The starting design was an 82-residue helical minibinder that lay with its first and fourth helices against a DUF1905 domain-containing protein from the Terrabacteria group.

Target sequence: MDVTFTATLFEWRGPAPFYWAALPAEVCDYVDAQEASYGWGAIPVHVLVGGTQWETSLLPRDGGYVLPVKKAVRVQEHVDNGDTVTFAMSVASRGGRAANGTGPTM

Starting binder sequence: DEAIVKLVVTYPLRFLGDFGVPETGKMKRSLTRLARKYSKKYGKDFLKVLIAVLKEFIAKNPVSKKERTLLNKMIDNAKDNQ

Structure prediction before any mutation:
Amino acid sequence: MDVTFTATLFEWRGPAPFYWAALPAEVCDYVDAQEASYGWGAIPVHVLVGGTQWETSLLPRDGGYVLPVKKAVRVQEHVDNGDTVTFAMSVASRGGRAANGTGPTM
Amino acid sequence: DEAIVKLVVTYPLRFLGDFGVPETGKMKRSLTRLARKYSKKYGKDFLKVLIAVLKEFIAKNPVSKKERTLLNKMIDNAKDNQ
């Protein structure tokens, strides 16, 4: 994993809620340095929390990125809304081989 | 306790808005028609109605790459919550 950071997990409330972690500014800068595309695009990443590793995509929001933490990870690692969580992350080398940037894979 | 139709329409629009995609009257009317259709089929199963509505909306409407990515993320998240 290329970077380690902490972020607070927060609930985006609704009948099917999301749980997000907003990346710190320096981690956003790292992600931007890895990505070659311009415009809005989801960025595939490998993520580790505790003993659980998974793949997801960062979603650009408000000049930064949010990282979705799916239910299986939250259950496995016993994390919830309001917890400060330590993440290890790397940008996945998917359709970013040359021309495509992050690509359409989700 | 509210009508499932209202939740199935307003929830995706709020999500899109939070990512900078403003709602349009055309989008709202299309989602409302689909929400009524699928609430008759699946009843009070909000997640089933939401998934069906979003899949058909994407299939039958011109959506930008950003809109498609966000709406597909909503579908995946809804399945995760089932």
């Amino acid at each position: 994993m290329d970077v380690t950071f902490t972020a607070t997990l927060f609930e985006w409330r609704g009948p099917a809620p999301f749980y997000w972690a907003a990346l710190p500014a320096e981690v956003c800068d790292y992600v931007d340095a890895q990505e070659a595309s311009y415009g809005w695009g989801a960025i595939p990443v490998h993520v580790l929390v505790g003993g659980t590793q998974w793949e997801t995509s960062l979603l650009p929001r408000d000049g930064g990125y949010v990282l979705p933490v799916k239910k299986a990870v939250r259950v496995q690692e016993h994390v919830d809304n309001g917890d400060t969580v330590t993440f290890a992350m790397s940008v996945a080398s998917r359709g970013g081989r040359a021309a495509n940037g992050t690509g359409p894979t989700m | 306790d509210e009508a499932i139709v209202k939740l199935v329409v307003t929830y995706p629009l709020r999500f899109l808005g939070d990512f900078g995609v403003p709602e349009t009257g055309k989008m709202k009317r299309s989602l409302t028609r689909l929400a009524r259709k699928y609430s008759k089929k699946y009843g009070k199963d909000f997640l089933k109605v939401l998934i069906a509505v979003l899949k058909e909306f994407i299939a039958k409407n011109p959506v930008s790459k950003k809109e498609r990515t966000l709406l597909n993320k909503m579908i995946d998240n809804a399945k995760d919550n089932q």

Structures and outcomes alike were computed, not measured in an assay. On binder helix 1, Y11, F15 and F19 covered the target's G14–A16 loop and its aromatic W12, F18 and W20. On helix 4, K66, T69 and L70 gathered around target W40, while N77 hydrogen-bonded to the backbone of target A16 and P17. Each variant was built on and compared with the reference, the best design so far.

The first variant was Y11→W/F15→I/K66→F. Binder Y11 had hydrogen-bonded to the target's A16 backbone, F15 had touched target W12, F18 and W20, and K66 target W40. In predicted binding, the variant was far inferior to the reference. I15 fell short of target W20, and hydrogen bonds from binder positions 11 and 18 disappeared. These losses probably mattered, though no single substitution could be blamed.

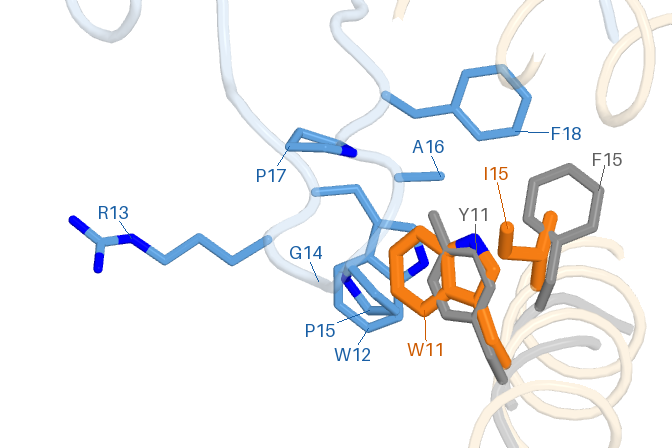
Y11→W and F15→I near target W12, A16 and F18, with old side chains gray, new ones orange and target residues blue. Throughout, dashed lines are the polar contacts of just the one model drawn; the text counts only contacts that most of the models share.

K73→F replaced a helix 4 lysine that hydrogen-bonded to target T56 and touched target L59. Modelled binding improved, and the variant became the reference. The ring lay against target S57, L59 and M106, suggesting that this largely nonpolar patch rewarded burial more than a hydrogen bond.

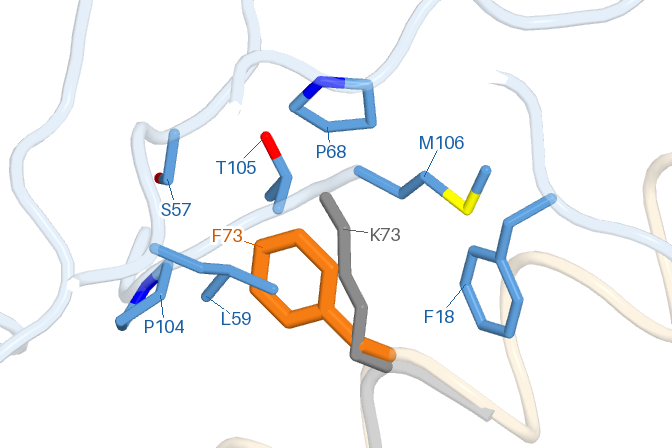
K73→F beside target S57, L59 and M106.

I4→F/L7→E changed two helix 1 residues that had no lasting target contact. With the pair applied, expected binding went up, and both were carried forward. F4 stayed off the interface, but E7 reached target P15 and binder L47 met target A16. Fuller coverage of that loop may have helped, although neither substitution was tested alone.

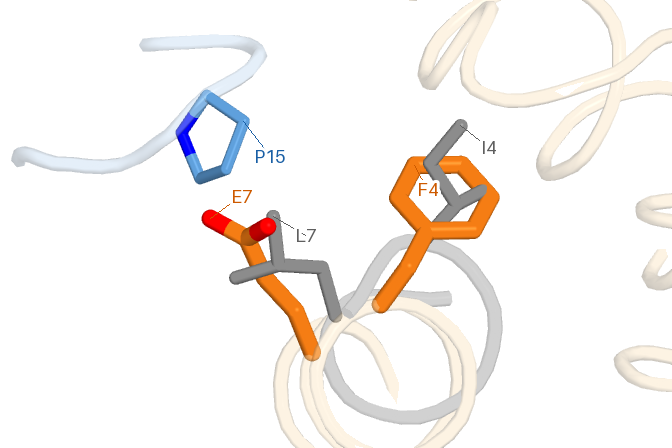
I4→F/L7→E, shown with target P15.

N72→K altered a helix 4 residue that only grazed target T102. The binder was predicted to be on par with the reference, which was kept. The lysine found no steady partner, so the position appeared to contribute little.

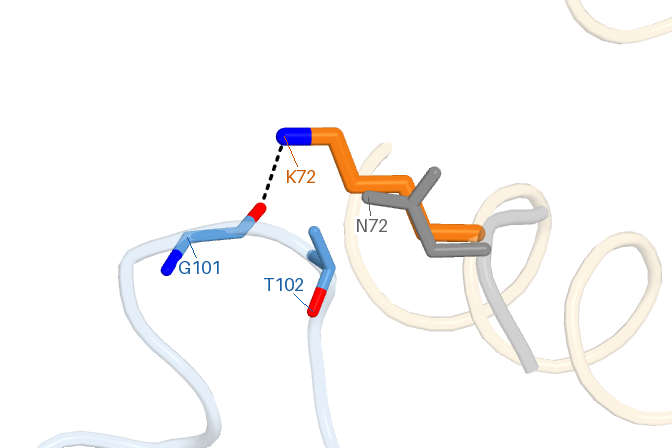
N72→K near target G101 and T102.

T32→V/N72→K paired that substitution with one on helix 2, where T32 had no regular contact with the target. Computed binding held, and neither was adopted. Both new side chains remained free of the target, which probably explained the indifference.

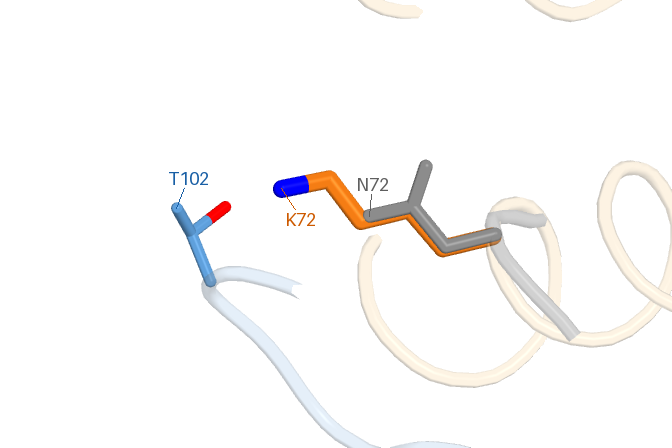
N72→K near target T102.

F46→Y added a hydroxyl to a helix 3 ring resting on target P15. Predicted binding went down. The tyrosine still touched that proline, and the contacts did not explain the decline; one possibility was the cost of partly burying a polar group.

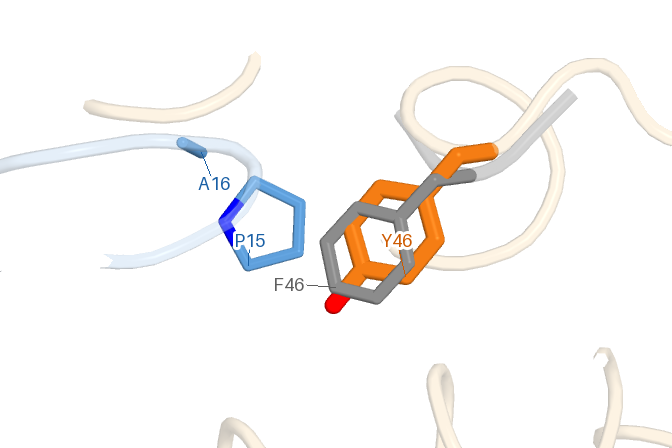
F46→Y beside target P15 and A16.

In L13→I/K66→R/T69→I, binder L13 had stood apart from the interface, while K66 and T69 had leaned on target W40. The variant was superior in modelled binding and became the reference. I13 stayed apart, R66 and I69 kept target W40, and I69 also reached target P104. Isoleucine plausibly suited these nonpolar rings better than threonine, but the gain belonged to the set.

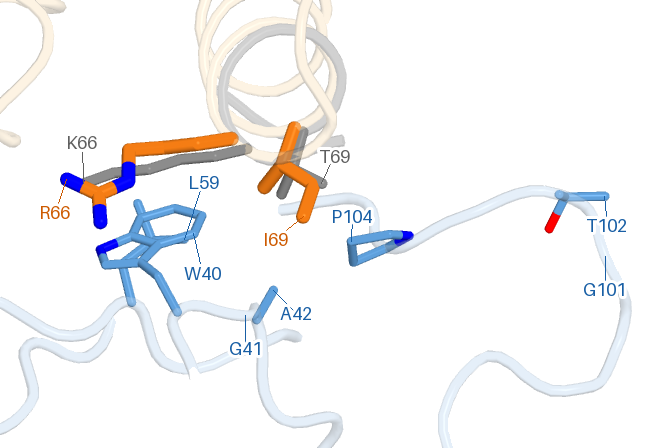
K66→R and T69→I near target W40 and P104.

F46→Y/N77→T revisited the ring on target P15 and replaced the asparagine bonded to the backbone of target A16 and P17. Predicted binding worsened sharply. T77 still touched target A16, F18 and M106 but made neither hydrogen bond. Since F46→Y alone had cost an earlier reference less, the shorter side chain at 77 probably added to the damage.

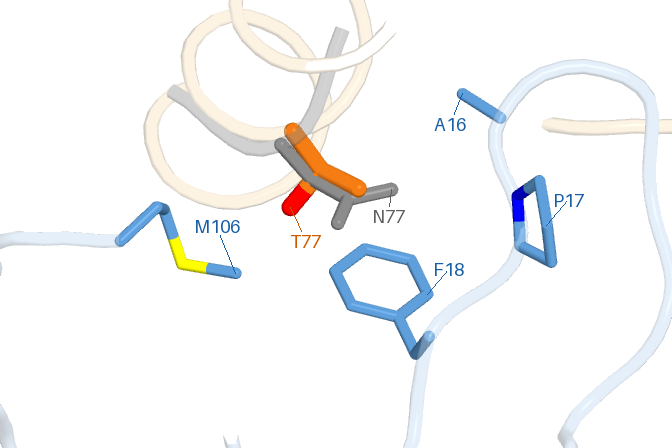
N77→T among target A16, P17, F18 and M106.

R14→Y/K65→F/N77→M changed the same asparagine, along with R14, which touched target W12 and bonded to the target's R13 backbone, and K65, which brushed target W40. Expected binding fell steeply. Y14 lay against target W12 and R13, F65 remained marginal, and M77 met target F18 and W20. Nonpolar contact apparently could not replace the lost backbone hydrogen bonds, though the individual effects were unresolved.

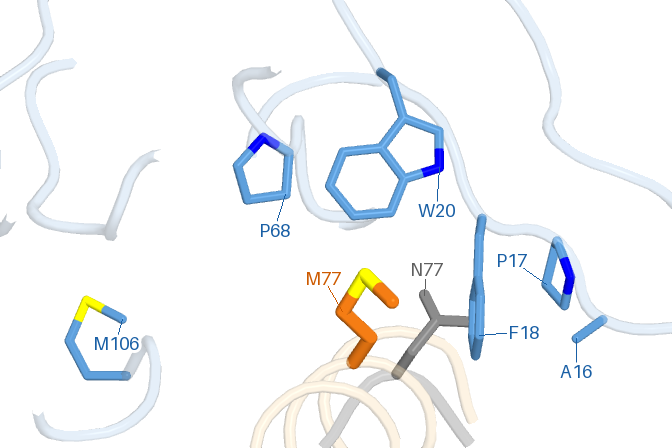
N77→M near target A16, P17, F18 and W20.

F15→Y modified the ring nestled among target W12, F18 and W20. The computed result was about equal to the reference, which stayed in place. Tyrosine kept all these neighbours, suggesting room for a hydroxyl but little reward for it.

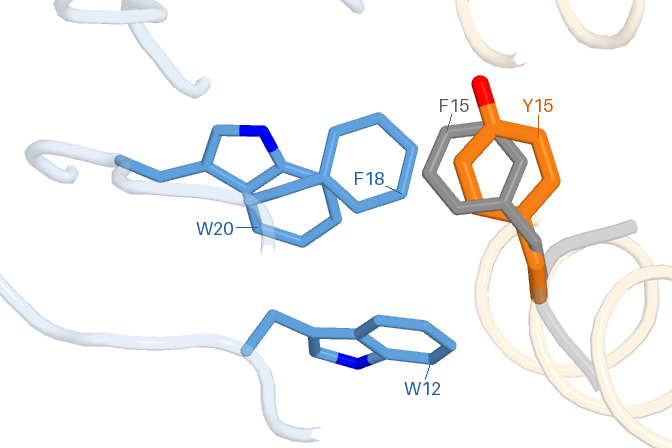
F15→Y among target W12, F18 and W20.

In F19→W/M74→E/D76→S, binder F19 had contacted target W20, L59, R61 and V66, M74 target F18, and D76 target M106. Modelled binding worsened. W19 added target W40, but binder F15 lost target W20, and S76 retained only the hydrogen bond to the target's M106 backbone. E74 put a charge against target F18. Crowding, lost packing or charge burial could each have contributed.

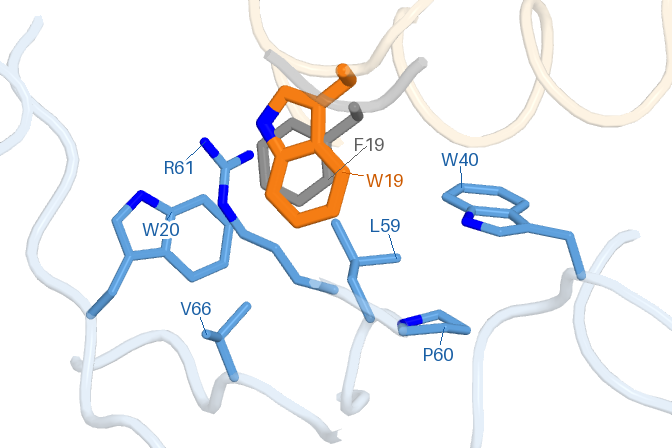
F19→W among target W20, W40, L59 and R61.

D18→L/R66→Q replaced an aspartate hydrogen-bonded to target W12 and the arginine on target W40. With both applied, predicted binding dropped. Q66 still touched its tryptophan, while L18 rested against target W12 and made a backbone hydrogen bond with target R61. Losing the aspartate's bond was a plausible cause, though not an isolated one.

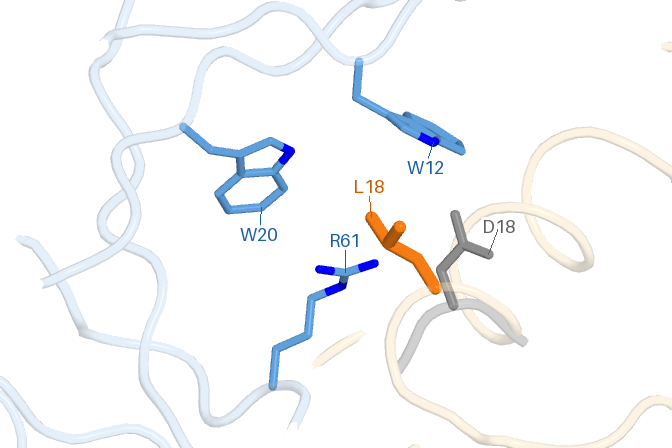
D18→L beside target W12, W20 and R61.

D18→I changed only that aspartate, the partner of target W12. The binder was predicted to be far inferior to the reference. Isoleucine touched target W12 and W20 but, like leucine, could not accept a hydrogen bond with its side chain. Despite its aromatic surroundings, this position seemed to need a polar partner for the indole NH.

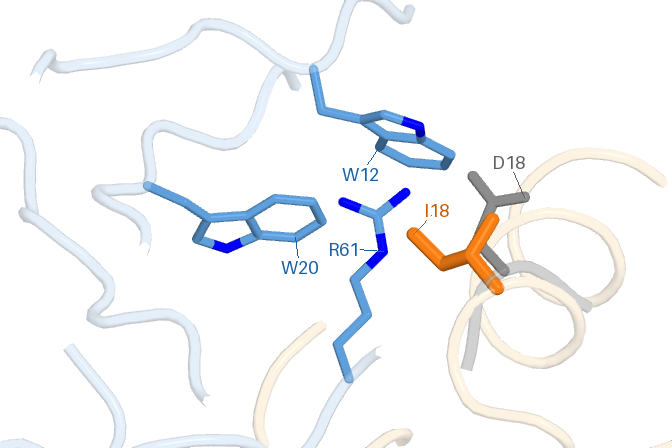
D18→I beside target W12, W20 and R61.

I69→Q/D76→F exchanged the isoleucine on target W40 and P104 and the aspartate bonded to the target's M106 backbone. Computed binding worsened greatly. Q69 merely skimmed target W40, which binder L70 also lost, while F76 met target P104 and T105 without the hydrogen bond. Looser packing and the missing bond may both have counted.

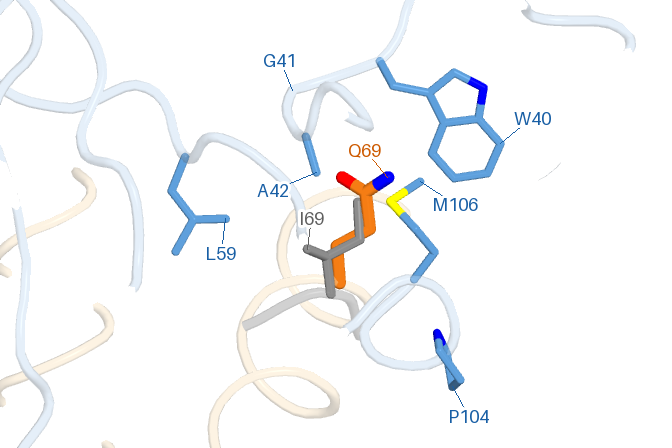
I69→Q near target W40, G41, A42 and P104.

R14→D reversed the charge of the residue lying on target W12 and bonded to the target's R13 backbone. Expected binding stayed about flat, and the reference was retained. The aspartate still touched the tryptophan and formed a salt bridge with target R13, apparently trading one polar interaction for another.

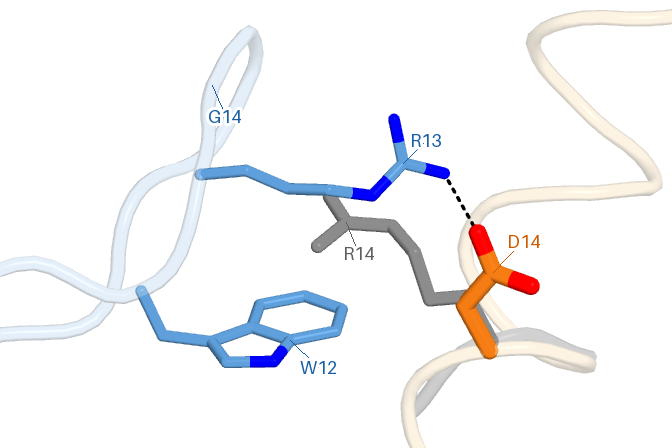
R14→D beside target W12 and R13.

R14→F/F15→Y changed that arginine together with the ring among target W12, F18 and W20. In predicted binding, the pair was inferior to the reference. F14 touched target W12 and R13 with no polar bond, and Y15 lost target W20. Because F15→Y alone had been neutral, the cost probably came from R14→F or the combination.

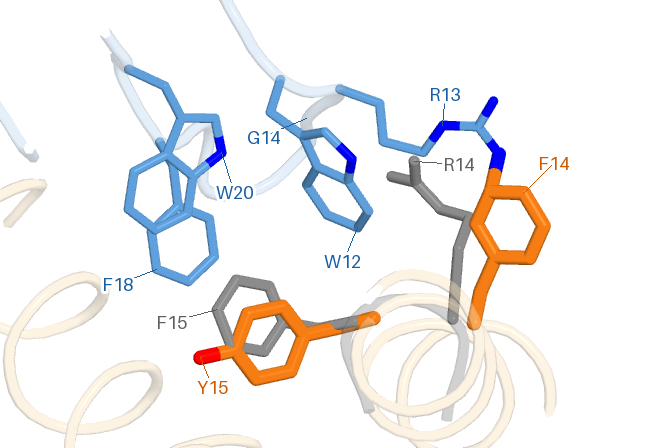
R14→F/F15→Y near target W12, R13, F18 and W20.

Y11→F/R14→Y/N77→H replaced residues that hydrogen-bonded to the target's backbone at R13, A16 and P17. Modelled binding worsened severely. No reliable pose emerged, so new contacts could not be read, and disruption of those bonds remained only a plausible explanation.

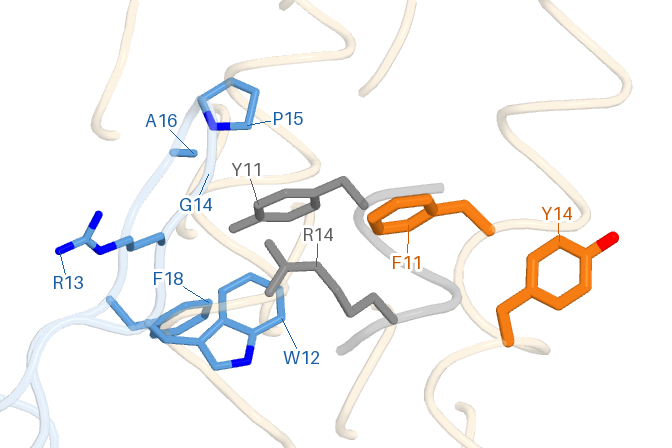
Y11→F and R14→Y, laid onto the reference's pose, near target W12, R13 and A16.

The best design overall carried I4→F/L7→E/L13→I/K66→R/T69→I/K73→F. It had a confidently modelled interface and was predicted to bind far better than the start.

Final binder sequence: DEAFVKEVVTYPIRFLGDFGVPETGKMKRSLTRLARKYSKKYGKDFLKVLIAVLKEFIAKNPVSKRERILLNFMIDNAKDNQ

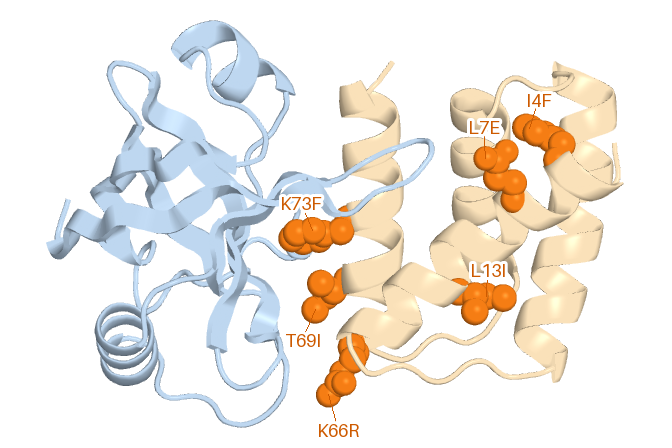
The final complex, with the target pale blue, the binder pale orange and side chains that differ from the start as orange spheres.

For this target, the predictions favored nonpolar packing held in register by hydrogen bonds. The packing came from aromatic binder residues: Y11 on the target's P15–A16 loop, F or Y at 15 among the target's aromatic rings, F19 by target W20, F46 on target P15, and F73 on target L59 and M106. R66, I69 and L70 covered target W40, and E7 extended the loop contact, though their separate contributions were untested.

The favored polar residues were D18 for target W12, N77 for the loop backbone, R or D at 14 for target R13 and, less certainly, D76 for target M106. The predictions argued against a branched hydrophobic side chain at 18 and tyrosine at 46. On the weaker evidence of combined substitutions, they also discouraged replacing Y11 or N77, placing an aromatic ring at 14, and putting glutamine at 69 or glutamate at 74.